# Mutations in an antibody Fv modelled against an Amycolatopsis PE domain protein

The target was a PE domain-containing protein from Amycolatopsis, and the sequence used may represent only one domain of it.

Target sequence: MATGGADPAGSGFAMDAAGLTAVIRLWEDQLAQVVADGREIEEILAVFRAPGTDPASVEYAAAGADSLRTLREQNESMRRYVQDYLGRLRTARDRTVEADRANADLGRLR

The site was helical and spanned two stretches, Glu28 to Val47 and Arg72 to Arg90, where charged side chains alternated with small hydrophobic patches. The binder was an antibody Fv.

Starting design: VH: EVQLLESGGGLVQPGGSLRLSCAASGLTFSIRLLTWVRQAPGKGLEWVSGILVRLNLTYYADSVKGRFTISRDNSKNTLYLQMNSLRAEDTAVYYCAKEDKRRYVFSYWGQGTLVTVSS VL: DIQMTQSPSSLSASVGDRVTITCRSSQGIGAYLAWYQQKPEKAPQSLIYAASILQSGVPSRFSGSGSGTDFTLTISNLQPEDFATYYCQQFKSNPRTFGGGTKVEIK

Structure prediction before any mutation:
């Protein structure tokens, strides 16, 4: 949206560097949770075994392992999304900090 | 506060045995991966062995498999590394380390105990 | 086993410099990477977890980035206390392998 058109008044919807830092921390907590969940899925997969050697037990274990692999894929997709979004937030914060610094420097030259 | 303290290091001849201990205070061993990491003099970190406590699953680096045994005693909050058939290349500082429960990184380290394998 | 390759093995830098250390895994590890700092005769200390999240108390001049197989640790405005050896470690699977280390030395 064109928030820049009403610059000081429109900034109510734009985040300053401190606001971006706070949002980044919330999303870092989400990344940490997704990573922890992914490790838990890996630990379950490492110990997942058929309850017996009969064909029905082996077939159930195979289906269970497939379901766990699907869960792992979903967790990995979420991790990529969260990590990518964090990257964009950090870039936006860095650009905001650089613009603020440049404006302060320009004020000093005047 | 979590504290880890290693002991049992020393000088031993090749082919000998040592048992390292890691006493933990502040947290129980019942929840997480507990691990031994070693560092030969002037060298990098090498992951040696770990135990996934709840499932009693043990893991070993290939370099020590068959010679080292990791174990624990819940009643004493103590992790052990039984090292048999020691070789000169096992000479290192041995650290115990505990995983951060939410971050899966080793945030708690002991100060290390030196094992020297020499004639 | 997942192998971790760090580069460079050592570097020389001055206080105030920006340094970059890279870590590559032999297979995809997502964000399951940690960075550690170790000073001489001390145990390692964790710096970064989940590839990019700073541990509590770590100065903001440290940052981590990357996913999949290629990762970077960056130290901006290098300080005297930052001269140390840095290790990456994957925690996707056991064994939780370490990189070979990068020694950051004063120039």
């Amino acid at each position: 949206m064109a928030t820049g058109g009403a610059d000081p008044a429109g900034s109510g919807f734009a985040m300053d560097a401190a606001g971006l830092t706070a949002v980044i921390r919330l999303w870092e907590d989400q990344l940490a949770q997704v990573v922890a969940d992914g490790r838990e899925i890996e630990e379950i997969l490492a110990v997942f075994r058929a309850p017996g050697t009969d064909p029905a037990s082996v077939e159930y274990a195979a289906a269970g392992a497939d379901s766990l692999r699907t869960l792992r894929e979903q967790n990995e997709s979420m991790r990529r999304y969260v990590q990518d979004y964090l990257g964009r937030l950090r870039t936006a914060r860095d650009r905001t900090v650089e613009a603020d610094r440049a404006n302060a420097d320009l004020g000093r030259l005047r | 506060e979590v504290q880890l303290l290693e002991s049992g290091g020393g000088l031993v001849q090749p082919g000998g045995s040592l048992r390292l201990s890691c006493a933990a205070s502040g947290l129980t061993f019942s929840i997480r991966l507990l691990t031994w990491v070693r560092q030969a003099p002037g060298k990098g970190l090498e992951w040696v062995s770990g135990i996934l406590v709840r499932l009693n699953l043990t893991y070993y680096a290939d370099s020590v498999k068959g010679r080292f045994t990791i174990s624990r005693d819940n009643s004493k909050n103590t992790l052990y590394l039984q090292m048999n058939s020691l070789r000169a290349e096992d000479t290192a500082v041995y650290y115990c380390a505990k995983e951060d429960k939410r971050r899966y990184v080793f945030s708690y380290w002991g100060q290390g105990t030196l094992v020297t394998v020499s004639s | 086993d997942i192998q971790m390759t760090q580069s460079p093995s050592s570097l020389s830098a001055s206080v105030g410099d920006r340094v970059t250390i890279t870590c590559r895994s032999s297979q995809g590890i997502g964000a399951y990477l940690a960075w550690y700092q170790q000073k001489p005769e001390k145990a390692p200390q964790s710096l970064i977890y989940a590839a990019s999240i700073l541990q509590s108390g770590v100065p903001s001049r440290f940052s981590g980035s990357g996913s999949g197989t290629d990762f970077t640790l960056t130290i901006s405005n290098l300080q005297p206390e930052d001269f140390a050896t840095y290790y990456c470690q994957q925690f996707k699977s056991n064994p939780r392998t370490f990189g070979g280390g990068t020694k950051v030395e004063i120039k």

Numbering is sequential along each chain rather than by an antibody scheme, and residues without a heavy-chain or light-chain label belong to the target. Each effect reported here rests on an assessment of a modelled interface, so structures and outcomes alike were computed, not measured. Every variant was built on and compared with the working design, the best one up to that point.

Variant 1. Mutating heavy-chain tyrosine 104 to lysine and light-chain serine 52 to glutamine gave a much poorer predicted binder. The CDR-H3 tyrosine had rested against Ala36 and Arg39, and the CDR-L2 serine had hydrogen-bonded to Arg90. The model could not place the variant reliably. Lysine may have been repelled by Arg39, but the two mutations could not be judged separately.

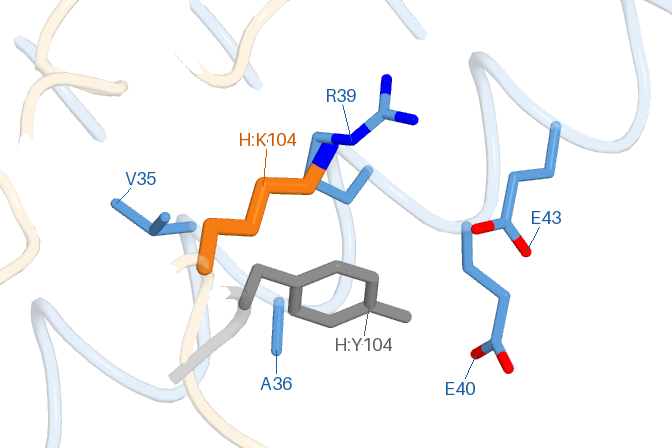
Heavy-chain tyrosine 104 to lysine, overlaid on the earlier pose near Ala36 and Arg39, with the old side chain gray, the new one orange and target residues blue. Each close-up shows one of several predicted models, with close polar atoms joined by dashes; the text counts only contacts that most of the models share.

Variant 2. For light-chain arginine 96 to tyrosine, the predicted effect was negative. This CDR-L3 arginine had sat close to the like charge of Arg39, whereas tyrosine packed and hydrogen-bonded there. Heavy-chain Arg102 also gained salt bridges to Asp37 and Glu40. However, light-chain Phe91 lost its packing on Val35 and Arg39, which may have outweighed those gains in this background.

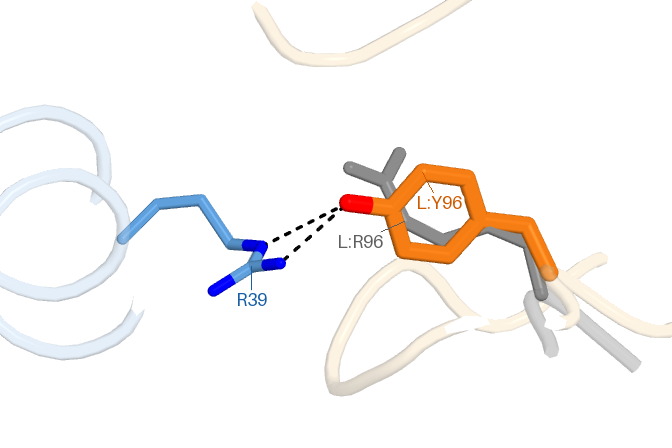
Light-chain arginine 96 to tyrosine, beside Arg39.

Variant 3. Heavy-chain leucine 57 to tryptophan, with light-chain tyrosine 32 to phenylalanine, produced a far poorer predicted binder. The CDR-H2 leucine had touched Val47, and the CDR-L1 tyrosine had covered Val35, Gly38 and Arg39. With no dependable pose, it was unclear whether the added bulk or the missing hydroxyl mattered.

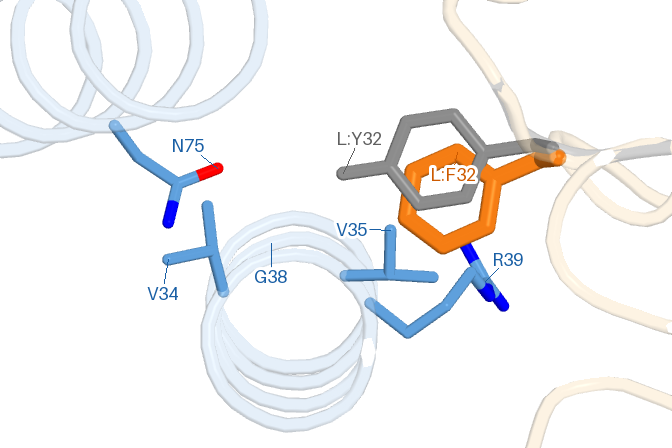
Light-chain tyrosine 32 to phenylalanine, overlaid on the earlier pose near Val35, Gly38 and Arg39.

Variant 4. The single mutation of light-chain serine 52 to asparagine had a strongly negative predicted effect. Serine had made two kinds of hydrogen bond to Arg90, one involving backbone, and the variant yielded no trustworthy pose. Taken with the glutamine in variant 1, this suggested that a short hydroxyl side chain fitted where a larger amide did not.

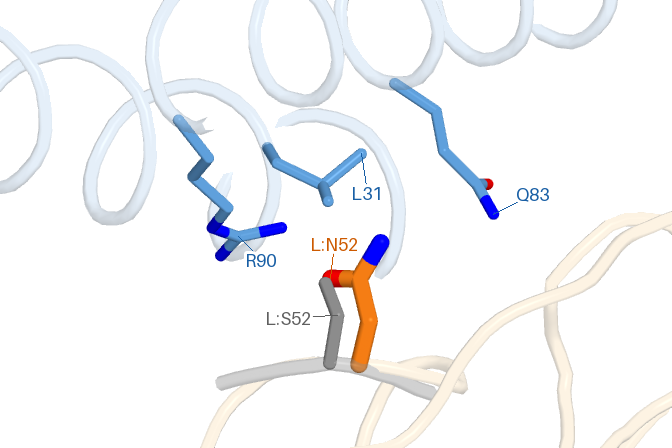
Light-chain serine 52 to asparagine, with Leu31, Gln83 and Arg90.

Variant 5. Heavy-chain tyrosine 104 to glutamate, light-chain glycine 30 to glutamine and light-chain isoleucine 53 to tyrosine together made a much poorer predicted binder. The glycine had only grazed Glu76 and Arg79, while the CDR-L2 isoleucine had packed against Glu28, Leu31 and Ala32. Glutamate could in principle have paired with Arg39, but no convincing complex emerged, and no one mutation could be blamed.

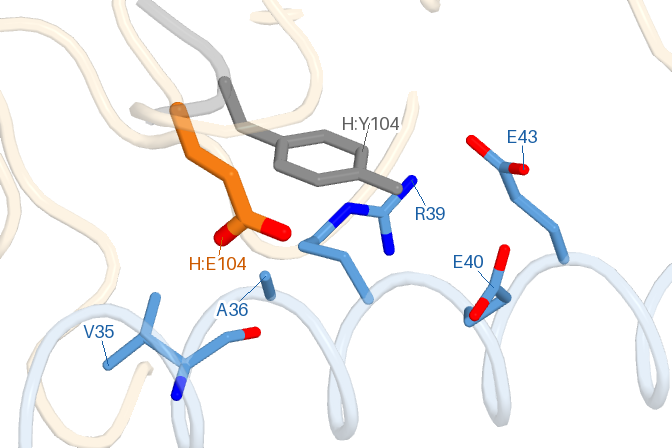
Heavy-chain tyrosine 104 to glutamate, overlaid on the earlier pose near Ala36, Arg39 and Glu40.

Variant 6. The predicted effect of heavy-chain arginine 102 to lysine was sharply negative. This CDR-H3 arginine had merely brushed Ala32, Gln33 and Ala36, and lysine still brushed both alanines. Elsewhere, heavy-chain Leu55 left Val47, while heavy-chain Arg54 gained a salt bridge to Glu40. These modest shifts did not explain so large a drop.

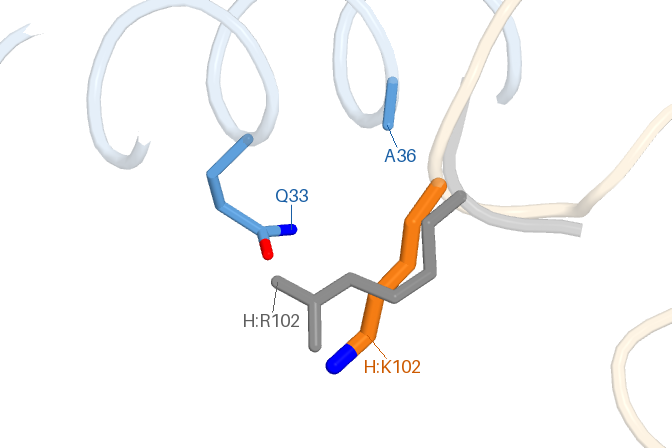
Heavy-chain arginine 102 to lysine, near Gln33 and Ala36.

Variant 7. Changing heavy-chain leucine 57 to phenylalanine resulted in a far poorer predicted binder. Leucine had formed a simple hydrophobic contact with Val47, and with phenylalanine the binding position became uncertain. In this background the rigid ring may have fitted less readily, as tryptophan may have in variant 3.

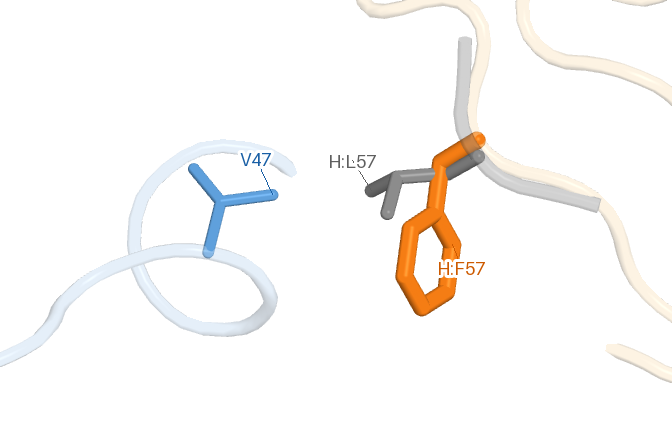
Heavy-chain leucine 57 to phenylalanine, overlaid on the earlier pose beside Val47.

Variant 8. With heavy-chain leucine 52 to asparagine, the Fv was a better predicted binder. The CDR-H2 leucine had pressed a nonpolar surface against Glu43, whereas asparagine offered it a hydrogen bond, and nearby heavy-chain Arg54 formed a salt bridge with Glu40. An amide of similar size probably suited this acidic patch better. This became the working design.

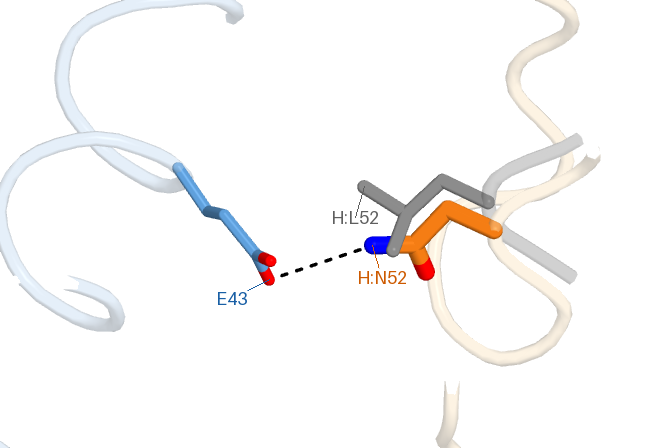
Heavy-chain leucine 52 to asparagine, next to Glu43.

Variant 9. Pairing heavy-chain tyrosine 104 to threonine with light-chain arginine 96 to tyrosine had a positive predicted effect. Threonine lay only lightly against Val35, Ala36 and Arg39. The new tyrosine replaced a like-charge encounter with packing on Arg39 and a hydrogen bond to Glu43. Heavy-chain Arg32 gained contact with Ala36, although light-chain Phe91 again lost its packing. Since the same tyrosine was unfavorable in variant 2, its value seemed to depend on heavy-chain Thr104, heavy-chain Asn52 or both. Both mutations were carried forward.

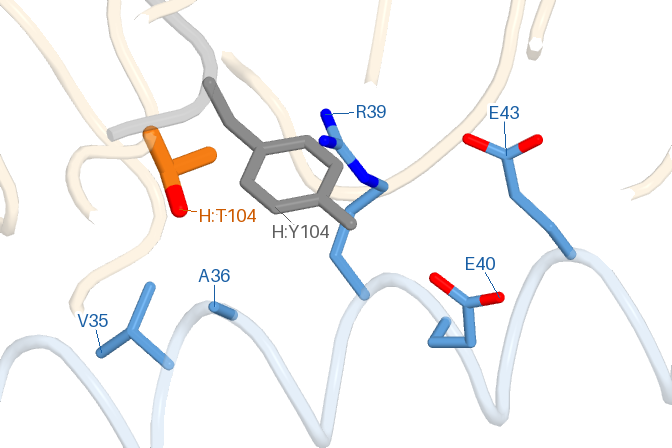
Heavy-chain tyrosine 104 to threonine, near Val35, Ala36 and Arg39.

Variant 10. Heavy-chain asparagine 52 to leucine, heavy-chain threonine 104 to phenylalanine and light-chain tyrosine 96 to arginine yielded a much poorer predicted binder. Two groups that had hydrogen-bonded to Glu43 were removed, and no reliable pose remained. The variant was simply the starting design with phenylalanine for heavy-chain Tyr104, hinting that a hydroxyl at this position was useful.

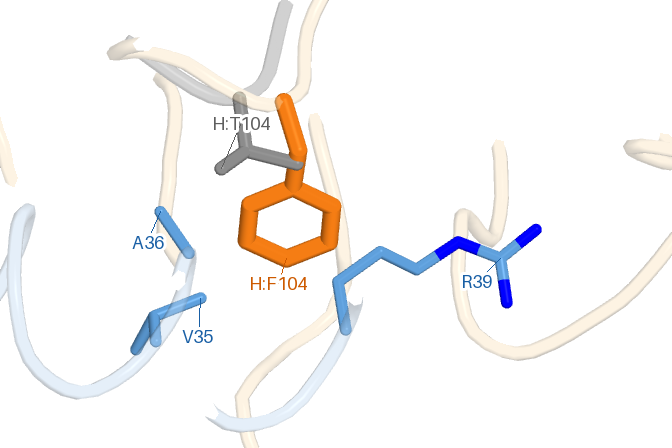
Heavy-chain threonine 104 to phenylalanine, with Val35, Ala36 and Arg39.

Variant 11. Combining heavy-chain arginine 32 to glycine, light-chain glycine 30 to serine and light-chain tyrosine 96 to arginine left predicted binding about the same. The CDR-H1 glycine gave up the arginine's contacts with Ala36 and Glu40, along with its repulsive approach to Arg39. Serine hydrogen-bonded to Glu76 and Arg79, and heavy-chain Lys101 bridged to Glu40 and Glu43. The restored light-chain arginine again faced Arg39, which lost its salt bridge with heavy-chain Glu99. Gains and losses apparently cancelled, and the working design stayed as it was.

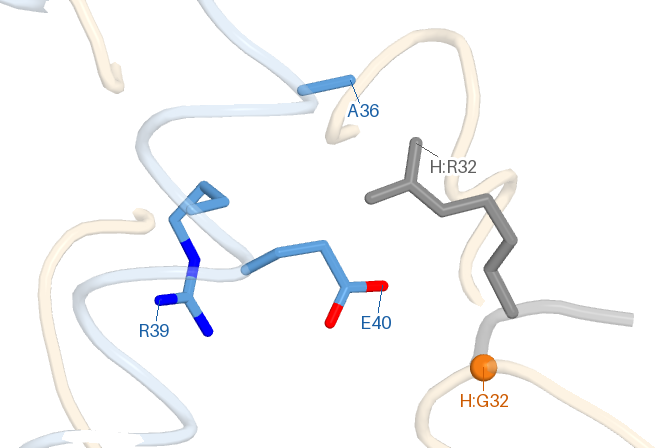
Heavy-chain arginine 32 to glycine, near Ala36, Arg39 and Glu40.

Variant 12. The predicted effect of heavy-chain leucine 57 to tyrosine, light-chain glycine 30 to alanine and light-chain tyrosine 32 to phenylalanine was roughly neutral. Tyrosine kept the contact with Val47, and alanine only skimmed Glu76 and Arg79. Phenylalanine still covered Val35, Gly38 and Arg39 and also reached Glu42, so the ring seemed more important there than the hydroxyl. Despite variants 3 and 7, an aromatic residue could evidently occupy heavy-chain position 57 in this setting. None of the three mutations was kept.

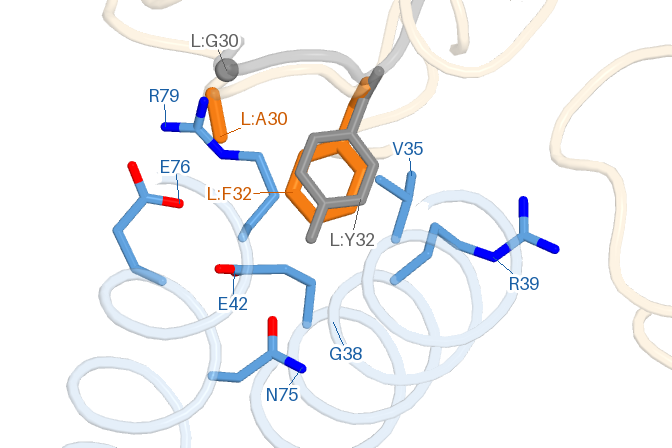
Light-chain tyrosine 32 to phenylalanine and glycine 30 to alanine, with Val35, Arg39, Glu76 and Arg79.

Variant 13. A far poorer predicted binder came from heavy-chain leucine 55 to proline with light-chain alanine 50 to tyrosine. The leucine had packed on Glu43 and Ile44, and the CDR-L2 alanine on Leu31. No credible pose was found. Proline could have distorted CDR-H2, or tyrosine could have crowded a space that suited a methyl group.

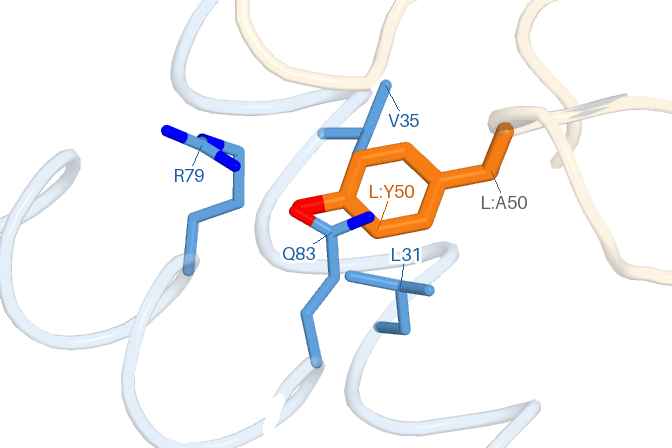
Light-chain alanine 50 to tyrosine, overlaid on the earlier pose near Leu31 and Val35.

Variant 14. Three light-chain mutations, glycine 30 to tyrosine, tyrosine 32 to aspartate and isoleucine 53 to threonine, had a strongly negative predicted effect. The model did not settle on a complex. Aspartate removed the ring over Val35, Gly38 and Arg39, and threonine reduced the hydrophobic surface facing Leu31 and Ala32. Lost packing was a plausible cause, though no mutation was isolated.

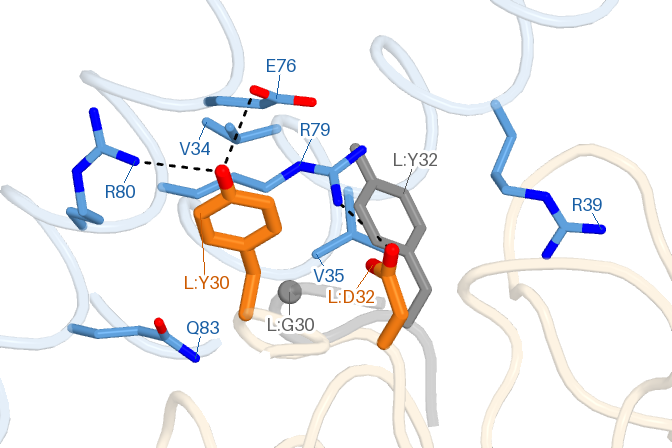
Light-chain tyrosine 32 to aspartate and glycine 30 to tyrosine, with Val35, Arg39, Glu76 and Arg79.

Variant 15. Heavy-chain arginine 32 to glycine, heavy-chain tyrosine 59 to tryptophan and light-chain glycine 30 to tyrosine gave a better predicted binder. The CDR-H2 tryptophan traded a hydrogen bond to Glu43 for packing on Ala46 and Val47, and the CDR-L1 tyrosine lay against Glu76. Glycine made no lasting contact but removed a positive charge near Arg39. Heavy-chain Asn52 added a hydrogen bond to Glu40, and heavy-chain Arg102 one to Gln33. Broader packing at both edges of the site may have helped, but the credit belonged to the set. All three entered the working design.

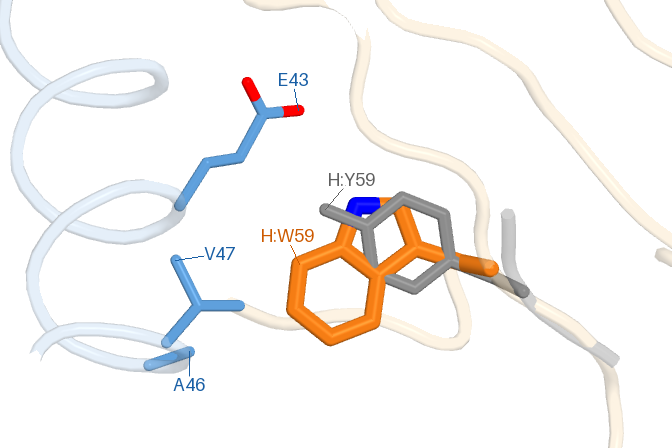
Heavy-chain tyrosine 59 to tryptophan, near Glu43, Ala46 and Val47.

Variant 16. After heavy-chain leucine 55 to proline, light-chain tyrosine 30 to phenylalanine and light-chain alanine 31 to leucine, the Fv was a much poorer predicted binder. Phenylalanine stayed on Glu76, and the new leucine extended alanine's contact with Arg79 to Leu31, Val35 and Gln83. Proline, however, lost the packing on Glu40 and Ile44, and heavy-chain Asn52 lost its hydrogen bond to Glu40. As variant 13 shared the proline, a disturbed CDR-H2 was a likely, though unproven, cause.

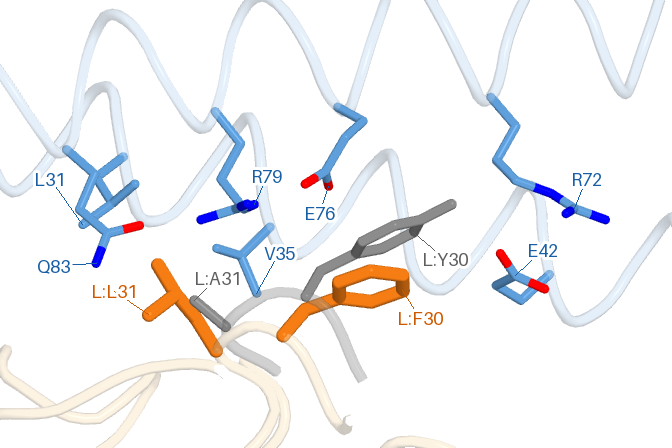
Light-chain alanine 31 to leucine and tyrosine 30 to phenylalanine, with Leu31, Val35, Glu76 and Arg79.

Variant 17. For heavy-chain leucine 33 to isoleucine with light-chain tyrosine 49 to glycine, the predicted effect was negative. The CDR-H1 leucine had packed on Arg39, which isoleucine scarcely reached, and glycine dropped the framework tyrosine's faint contact with Ala32. CDR-H3 gained contacts, including a salt bridge to Asp29, but heavy-chain Asn52 and Leu55 both let go of Glu40. Either mutation might have shifted the Fv and loosened CDR-H2.

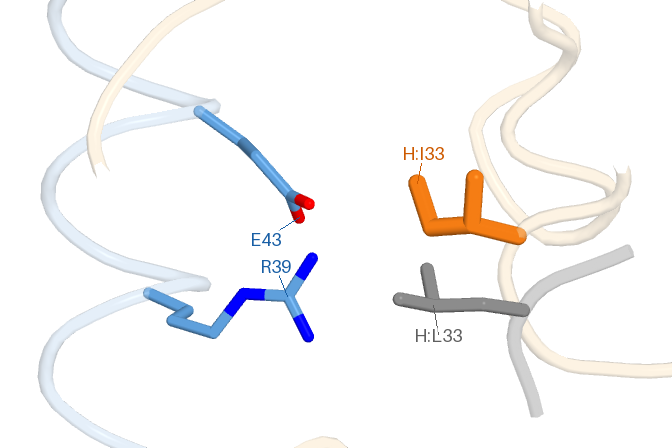
Heavy-chain leucine 33 to isoleucine, near Arg39 and Glu43.

The best design overall was variant 15, a far better predicted binder than the start, with a confidently modelled interface. It carried heavy-chain Gly32, Asn52, Trp59 and Thr104, and light-chain Tyr30 and Tyr96.

Final design: VH: EVQLLESGGGLVQPGGSLRLSCAASGLTFSIGLLTWVRQAPGKGLEWVSGINVRLNLTWYADSVKGRFTISRDNSKNTLYLQMNSLRAEDTAVYYCAKEDKRRTVFSYWGQGTLVTVSS VL: DIQMTQSPSSLSASVGDRVTITCRSSQGIYAYLAWYQQKPEKAPQSLIYAASILQSGVPSRFSGSGSGTDFTLTISNLQPEDFATYYCQQFKSNPYTFGGGTKVEIK

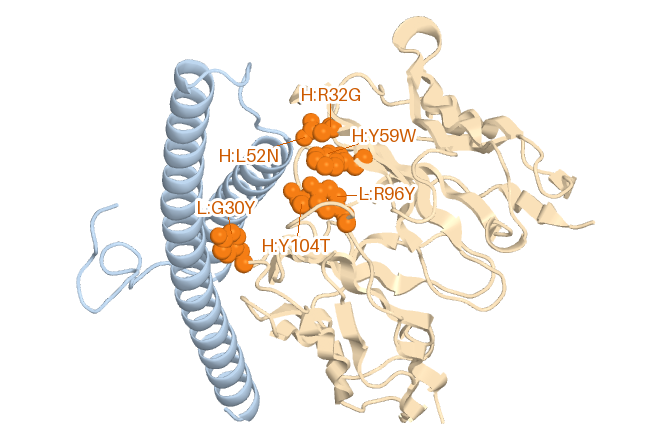
The final complex, with the target pale blue, the binder pale orange and side chains that differ from the start as orange spheres.

The predictions favored surrounding Arg39 with packing surfaces and polar partners. Light-chain Tyr32, Phe91 and Tyr96 and heavy-chain Leu33 packed against it, heavy-chain Thr104 hydrogen-bonded to it, and heavy-chain Glu99 met its charge. The acidic residues nearby suited hydrogen-bond donors and positive charges: heavy-chain Asn52 for Glu40 and Glu43, heavy-chain Arg54 and Arg102 for Glu40, the latter also for Asp37, and light-chain Lys92 for Glu42. Heavy-chain Asn52 was the only improvement seen in isolation.

Around this center, the models favored hydrophobic cover from heavy-chain Leu55, Leu57 and Trp59 over Ile44, Ala46 and Val47, and from light-chain Ala50 and Ile53 over Leu31. A ring at light-chain position 30 suited Glu76, and the small light-chain Ser52 suited Arg90.

The clearest things to avoid, each tested alone, were asparagine at light-chain 52, lysine at heavy-chain 102 and, in the starting background, phenylalanine at heavy-chain 57. Proline at heavy-chain 55, aspartate at light-chain 32 and charged residues at heavy-chain 104 appeared only in unfavorable combinations. Near Arg39, the predictions favored judging mutations together with their neighbors, because light-chain Tyr96 was a setback alone yet part of a later improvement.